The starting design was a 118-residue nanobody (VHH) against an archaeal plasmid stabilization protein, and the modelling could not settle on how it sat on that target. Every structure here, like every verdict on whether an edit strengthened, weakened or preserved binding, was computed rather than measured.

The target sequence, possibly one domain of the protein: MYKLLIRVKLSKELRKLNKKNHVLFEAIFKKADEICINPQHYKNLNYPLNKYKRVHIDSNFVLCFSVDEKAQTVTLVKLAHHKDAY

The starting nanobody: QVQLVESGGGLVQPGGSLRLSCAASGFTFSDYHMTWVRQAPGKGPEWIAVIYQDVPFSRTDSTKGRFTISRDNAKNTLYLQMTSLKPEDTALYYCAKLLGAFRSFEYRGPGTQVTVSS

This is the structural model for those sequences.
Amino acid sequence: MYKLLIRVKLSKELRKLNKKNHVLFEAIFKKADEICINPQHYKNLNYPLNKYKRVHIDSNFVLCFSVDEKAQTVTLVKLAHHKDAY
Amino acid sequence: QVQLVESGGGLVQPGGSLRLSCAASGFTFSDYHMTWVRQAPGKGPEWIAVIYQDVPFSRTDSTKGRFTISRDNAKNTLYLQMTSLKPEDTALYYCAKLLGAFRSFEYRGPGTQVTVSS
């Protein structure tokens, strides 16, 4: 199981989200656990964002993350509404 | 060897406050995410709060903002500040070292009992 990291900017957004939308907050972290078990299940984005992967959270949001195989870490990078996702 | 030792539990009246501590050793404490979990008799484990690096997240539905997680990396100690305690908060409380998000423990302590009763 990979170690989870969260970019500082996203951590601040997730703190606000926990207060405003607890259901979405828990869905994101449930998905983060799934990602950390098998991050290679997810496809990389197209160039030039090909070092990143993404996954849907419910019907409205996309979570962007990266995987470092050497360090065995998953880094959560960004949460976006699906209309604004890359 | 990784060790986590909880303390600060006990018997408290409804409306009271407690501060739980979790002393950590055998690993670089500041490098790991930490969590508090409780288990009441006959129920499964329930996460209470998690701290990712230095960013705390407390569960808001069951604890309604009464519980706050914090850490002191210089003392290798994790804390849970509990206020306005209710009988339904009665449980074994334990800290855990996380590997992934908030349900994937690598290691946990034996716990400290919190009993809320008049």

Residues are numbered sequentially along each chain, with no antibody numbering scheme. All edits were to the nanobody, and each step was made on, and compared with, the best design so far, which I'll call the baseline.

The first step was L99G, which removed a leucine side chain from CDR3. Without a reliable starting pose, there was no telling what the leucine touched. Swapping in glycine was predicted to leave the nanobody a weaker binder. The variant could not be placed either, so contacts offered no explanation, though glycine may have made the loop floppier.

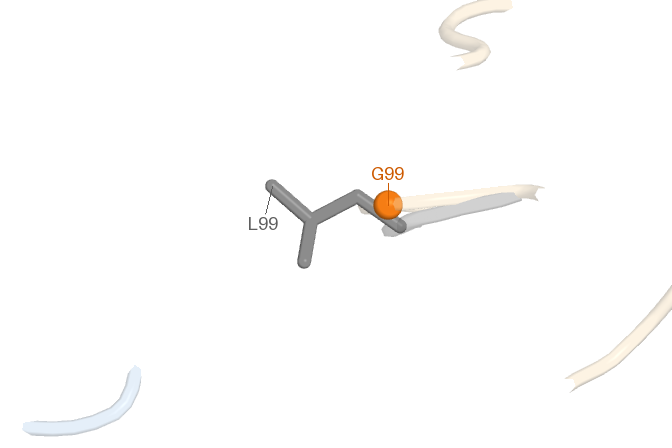
The L99G site, with no target residue near enough to draw; close-ups show the old side chain in gray, the new one in orange and target residues in blue. Only one of the repeated predictions is pictured each time, with dashes for its possible hydrogen bonds; the text goes by what most predictions agree on, which may be fewer bonds.

Step two combined P56R, F57Y and R59K in CDR2, where none of the old residues had known partners. This variant was predicted to lose affinity for the target, and it had no clear pose. Trading proline for arginine frees the backbone and adds a positive charge, but its effect could not be separated from those of the two milder edits.

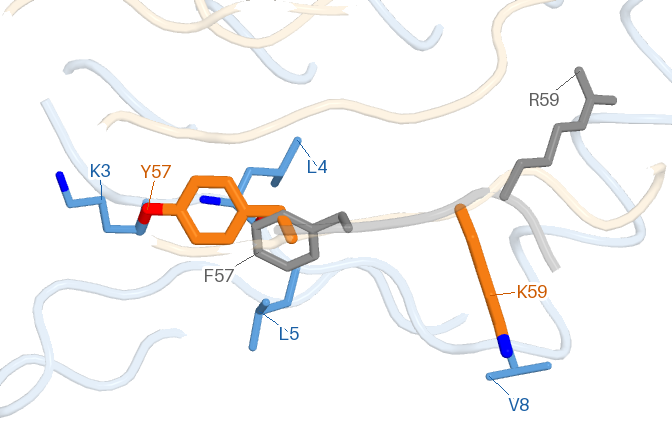
F57Y and R59K, shown with target K3, L4, L5 and V8.

Step three put S58L in CDR2 together with L99A and A101N in CDR3, again with no contacts to go on. For this variant, modelled binding deteriorated, and the placement stayed uncertain. Both variants that shortened L99 had now fared worse, a hint that the leucine was useful, although here the other edits could have been responsible.

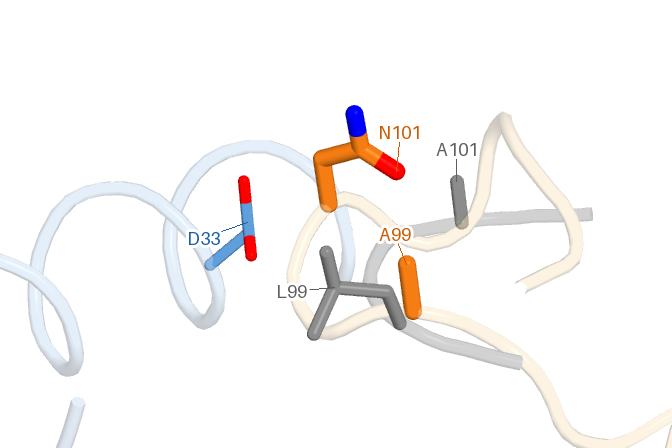
A101N and L99A, shown with target D33.

Step four was S58T alone, adding a methyl group to a CDR2 serine whose surroundings were undefined. When it came to this edit, predicted binding stayed about where it was, and the baseline was kept. No pose emerged. Both residues are small and carry a hydroxyl, which may be why so little changed.

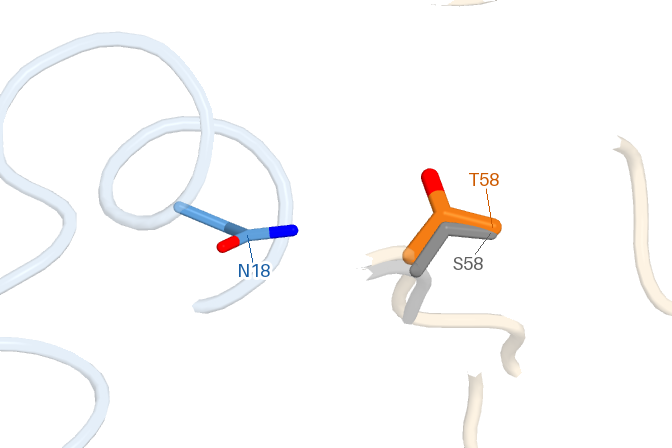
S58T, shown with target N18.

Step five, H33S, replaced a CDR1 histidine, also without assignable contacts, with a smaller polar residue. Swapping in serine was expected to leave the nanobody about as good a binder as before. It still had no definite placement, and the ring seemed to matter little in this background. The edit was not carried forward.

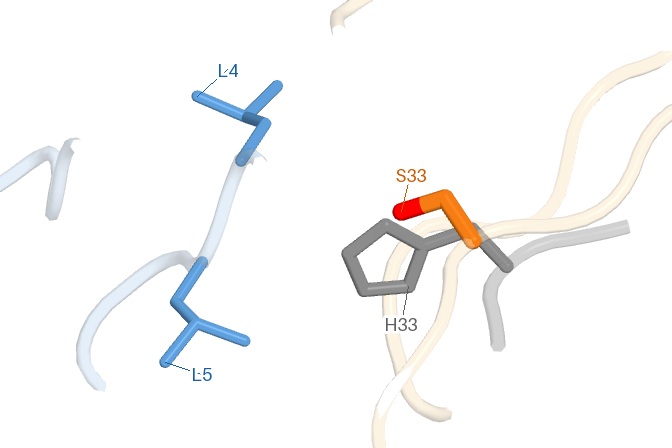
H33S, shown with target L4 and L5.

Step six brought Y32N in CDR1 and S104Y and E106D in CDR3, at positions with no established partners. The variant was predicted to gain affinity, and it became the baseline. It also had a credible pose, in which Y104 lay against target M1, D33 and I37, while N32 and D106 made no consistent contact. A tyrosine offers far more packing surface than a serine, so it was a plausible contributor, but the three edits arrived together and none could claim the credit.

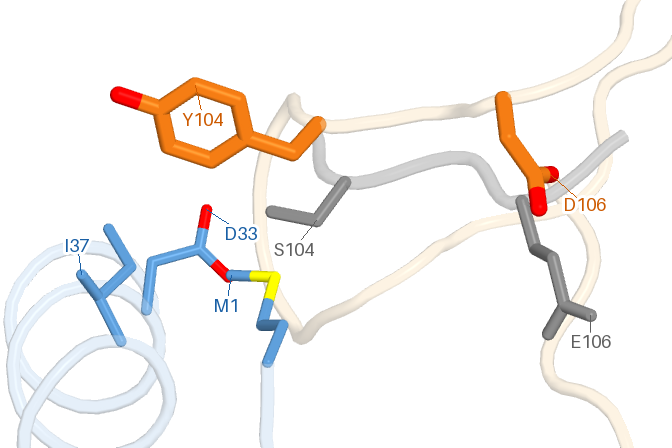
S104Y and E106D, shown with target M1, D33 and I37.

Step seven was F102E in CDR3. The phenylalanine rested on F29, K30 and D33 of a target helix, and its backbone hydrogen-bonded to that aspartate. For the F102E variant, computed binding deteriorated. The backbone bond survived, but the new carboxylate sat near target E26 and D33, so the likely cost was aromatic packing exchanged for charge repulsion. Elsewhere, nanobody N32 and L99 picked up contacts along the target strand at K3 and L4, while CDR2 lost contacts with target L4, R15 and N18.

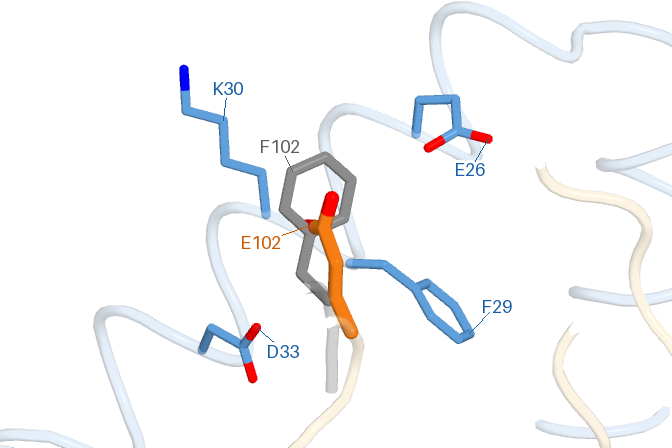
F102E, shown with target E26, F29, K30 and D33.

Step eight changed all three loops with D31E, F57I and A101V. D31 had a backbone hydrogen bond to target K3, and F57 nestled among target L14, R15, N18 and F25. A101 touched target L4 and A32, with a backbone bond to target D33. Here predicted binding got far worse, and the pose was no longer reliable. Isoleucine may have covered the helical patch poorly, or valine may have crowded the alanine's site, but the step could not tell these apart.

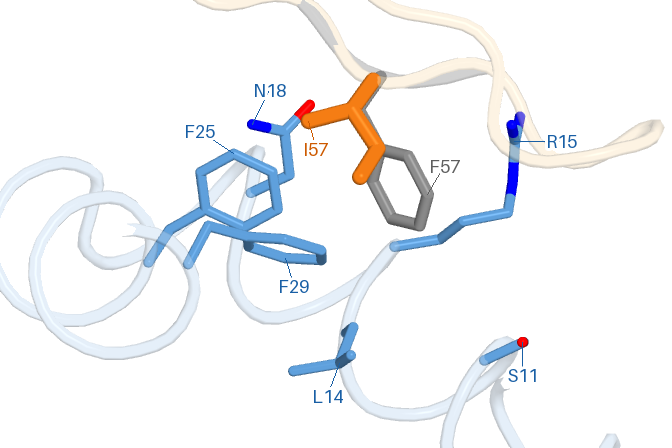
F57I, shown with target S11, L14, R15, N18, F25 and F29.

Step nine combined H33V, F57K and F102E. In CDR1, H33 hydrogen-bonded to the backbone of target L4. F57 still sat among target L14, R15, N18 and F25, and F102 against target F29, K30 and D33. Swapping in these three was predicted to leave the nanobody a stronger binder, and all were carried forward.

The pose shifted. K57 lay along target F25, E26 and F29 and formed a salt bridge with the glutamate, a good match for lysine's greasy stem and charged tip. V33 only grazed target L4. E102 kept the backbone bond to target D33 and packed against it despite their like charges. Nanobody Q53 now bonded to the backbone of target L4 and touched target L5, and D54 bonded to target S11, while D31 lost its bond to target K3 and P56 its hold on target R15. Since F102E alone had been unfavorable, either the new pose accommodated it or the other edits outweighed it.

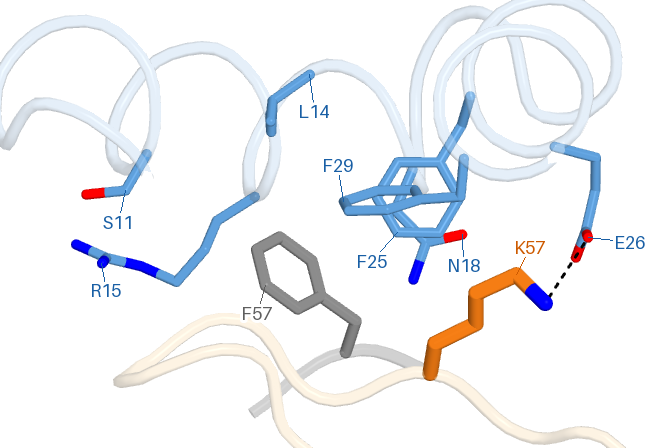
F57K, shown with target residues including R15, F25, E26 and F29.

Step ten was V55Y, at a CDR2 valine tucked among the target's helical residues S11, L14, R15 and F25. The V55Y variant was predicted to lose a great deal of affinity, and it could not be placed with confidence. The simplest reading was that a compact hydrophobic side chain fitted this spot and a tyrosine ring was too big.

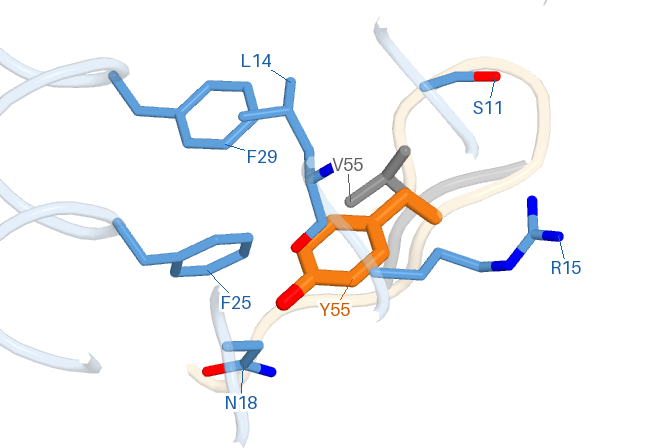
V55Y, shown with target S11, L14, R15, N18, F25 and F29.

Step eleven made D31G in CDR1 and D54N and P56G in CDR2. D31 only brushed target K3, L4 and L5, as P56 did target N18 and F25, whereas D54 had a hydrogen bond to target S11 and a salt bridge to target R15. For this variant, modelled binding deteriorated sharply, leaving no dependable pose. Asparagine cannot form that salt bridge, and two new glycines could loosen the loops, so either effect may have contributed.

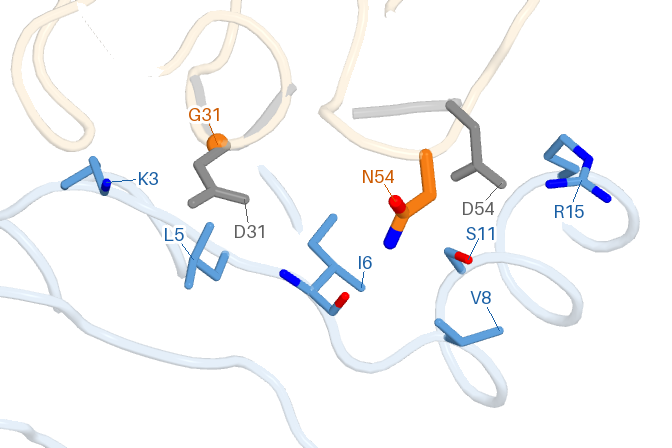
D54N and D31G, shown with target K3, L5, I6, V8, S11 and R15.

Step twelve joined V55Y to A101N and Y104G in CDR3. V55 occupied its spot between the target helices, A101 sat against target A32 and D33 with its backbone bond to the latter, and Y104 leaned on target M1. With this trio, predicted binding got much worse and the placement became uncertain. V55Y had done similar damage alone, so the result said little about the other two.

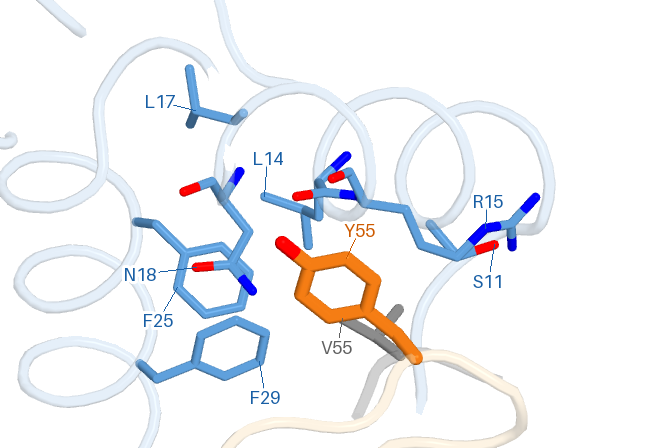
V55Y, shown with target residues including L14, R15, L17 and F25.

Step thirteen was V55Q, G100W and A101Y. V55 and A101 had the contacts just described, and G100 in CDR3 made a main-chain hydrogen bond with the main chain of target Y2. Swapping these in was expected to leave a far weaker binder, and no trustworthy pose remained. Two large rings probably made it hard for CDR3 to approach the target strand, while glutamine put a polar group into a largely hydrophobic contact.

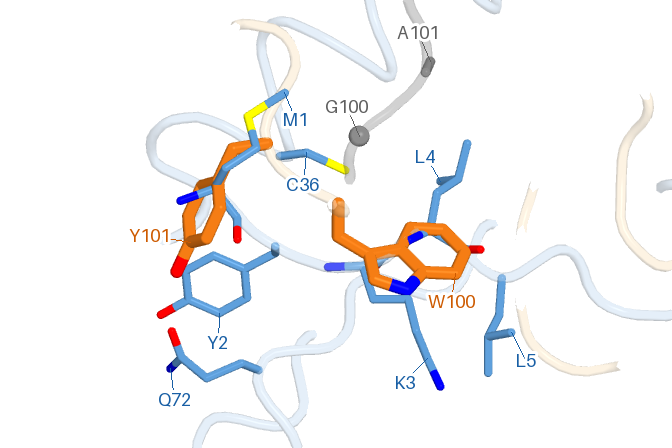
A101Y and G100W, shown with target residues including M1, Y2, K3, L4 and C36.

Step fourteen combined Y52N, G100M and E102R. In CDR2, Y52 packed against target L4, I6 and F29, while G100 bonded to target Y2 and E102 to target D33. The variant was predicted to lose affinity heavily, and its pose was unresolved. Arginine might seem a better neighbor for an aspartate, but any benefit was presumably swamped by removing the tyrosine ring, adding a side chain at the glycine, or both.

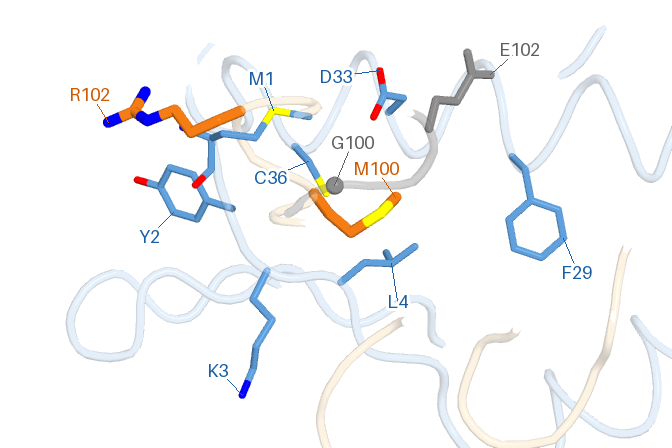
G100M and E102R, shown with target residues including Y2, L4, F29 and D33.

Step fifteen, N32Y, restored the original CDR1 tyrosine where the asparagine made only glancing contact with target K3. For this reversion, computed binding deteriorated. Y32 packed against target K3 and nanobody D31 gained a salt bridge to it, while E102 stopped packing against target D33. Those contacts did not clearly explain the result, and they showed that an added salt bridge need not mean a better design.

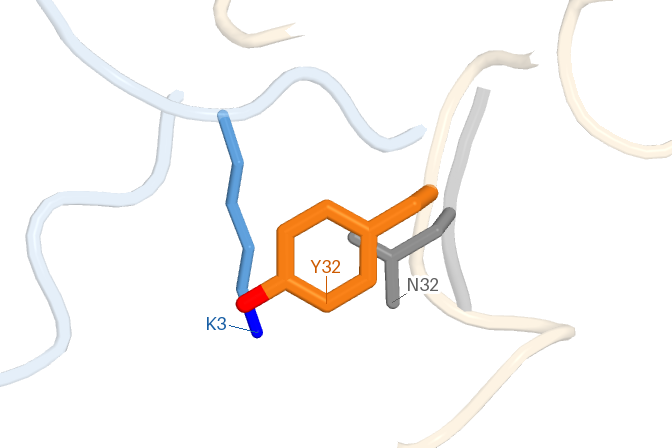
N32Y, shown with target K3.

Step sixteen was K57F, G100Y and Y104H. K57 lay over target F25 and F29 and paired with target E26, G100 bonded to target Y2, and Y104 touched target M1. When it came to this set, predicted binding got far worse, with no convincing pose. Losing the salt bridge may have mattered, as may the smaller ring at 104. Every replacement of G100 had also coincided with a large drop, though always alongside other edits.

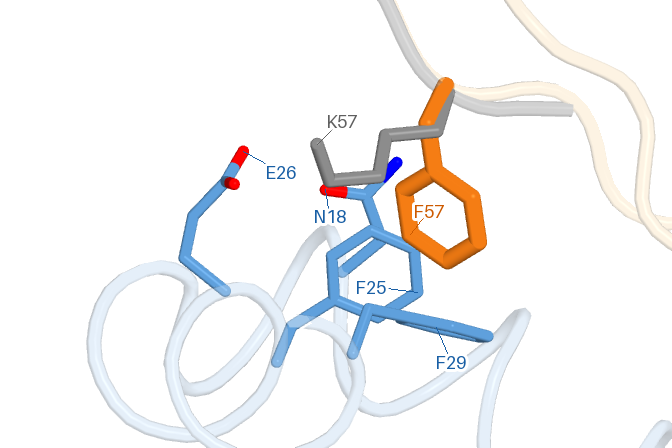
K57F, shown with target N18, F25, E26 and F29.

Step seventeen was F105I, at a CDR3 phenylalanine that had no persistent contact with the target. Swapping in isoleucine was predicted to leave the nanobody a much stronger binder, and it became the baseline. I105 made no lasting contact either, and the only addition was nanobody L99 packing against target K3. That hardly explained so large a gain, although the smaller, branched side chain may have let CDR3 settle into a more suitable shape.

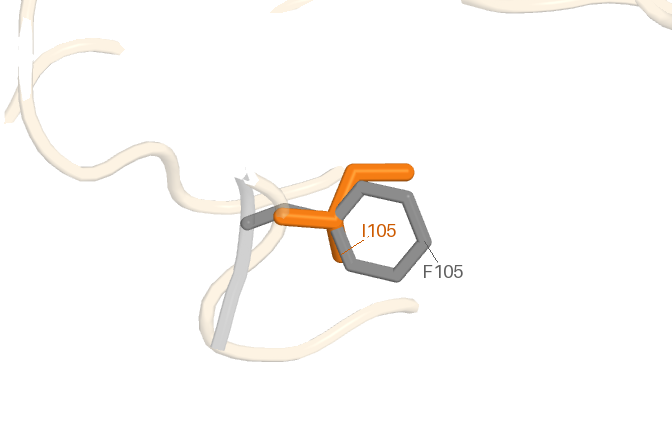
F105I, with no target residue near enough to draw.

That design was the best overall, predicted to bind far better than the start and with a confidently modelled interface. It carried Y32N, H33V, F57K, F102E, S104Y, F105I and E106D.

Its sequence: QVQLVESGGGLVQPGGSLRLSCAASGFTFSDNVMTWVRQAPGKGPEWIAVIYQDVPKSRTDSTKGRFTISRDNAKNTLYLQMTSLKPEDTALYYCAKLLGAERYIDYRGPGTQVTVSS

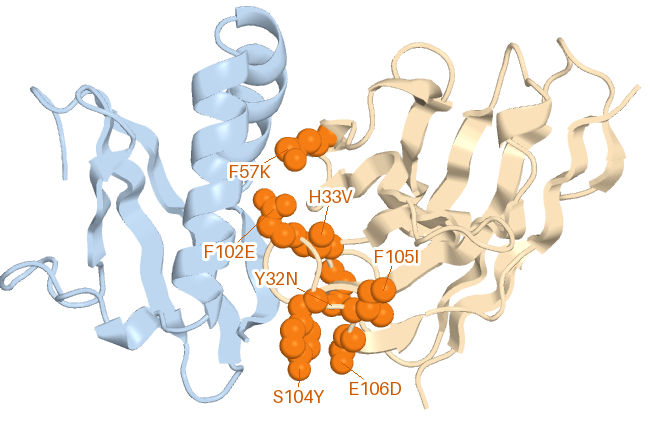
The whole final complex, with the target in pale blue, the nanobody in pale orange and side chains that differ from the start as orange spheres.

For this target, the predictions favored a binder that used CDR2 to span the strand and the helices. That meant an aromatic Y52 on target L4 and F29, a polar Q53 bonding to the backbone of target L4 and I6, and an acidic D54 facing target S11 and R15. Next came a compact hydrophobic V55 against target L14, F25 and F29, then P56 on target R15, and a long, basic K57 reaching across the two phenylalanines to target E26.

In CDR3 they favored L99 on target M1 and K3, Y104 on target M1, and small residues at 100 and 101, where the backbone bonded to target Y2 and D33. Away from the main contacts, they preferred isoleucine to phenylalanine at 105 and asparagine to tyrosine at 32. Single edits argued against tyrosine at 55, glycine at 99, and glutamate at 102 without its accompanying changes. Combined edits argued, less directly, against bulk at 100 or 101 and against giving up the ring at 52 or the charges at 54 and 57.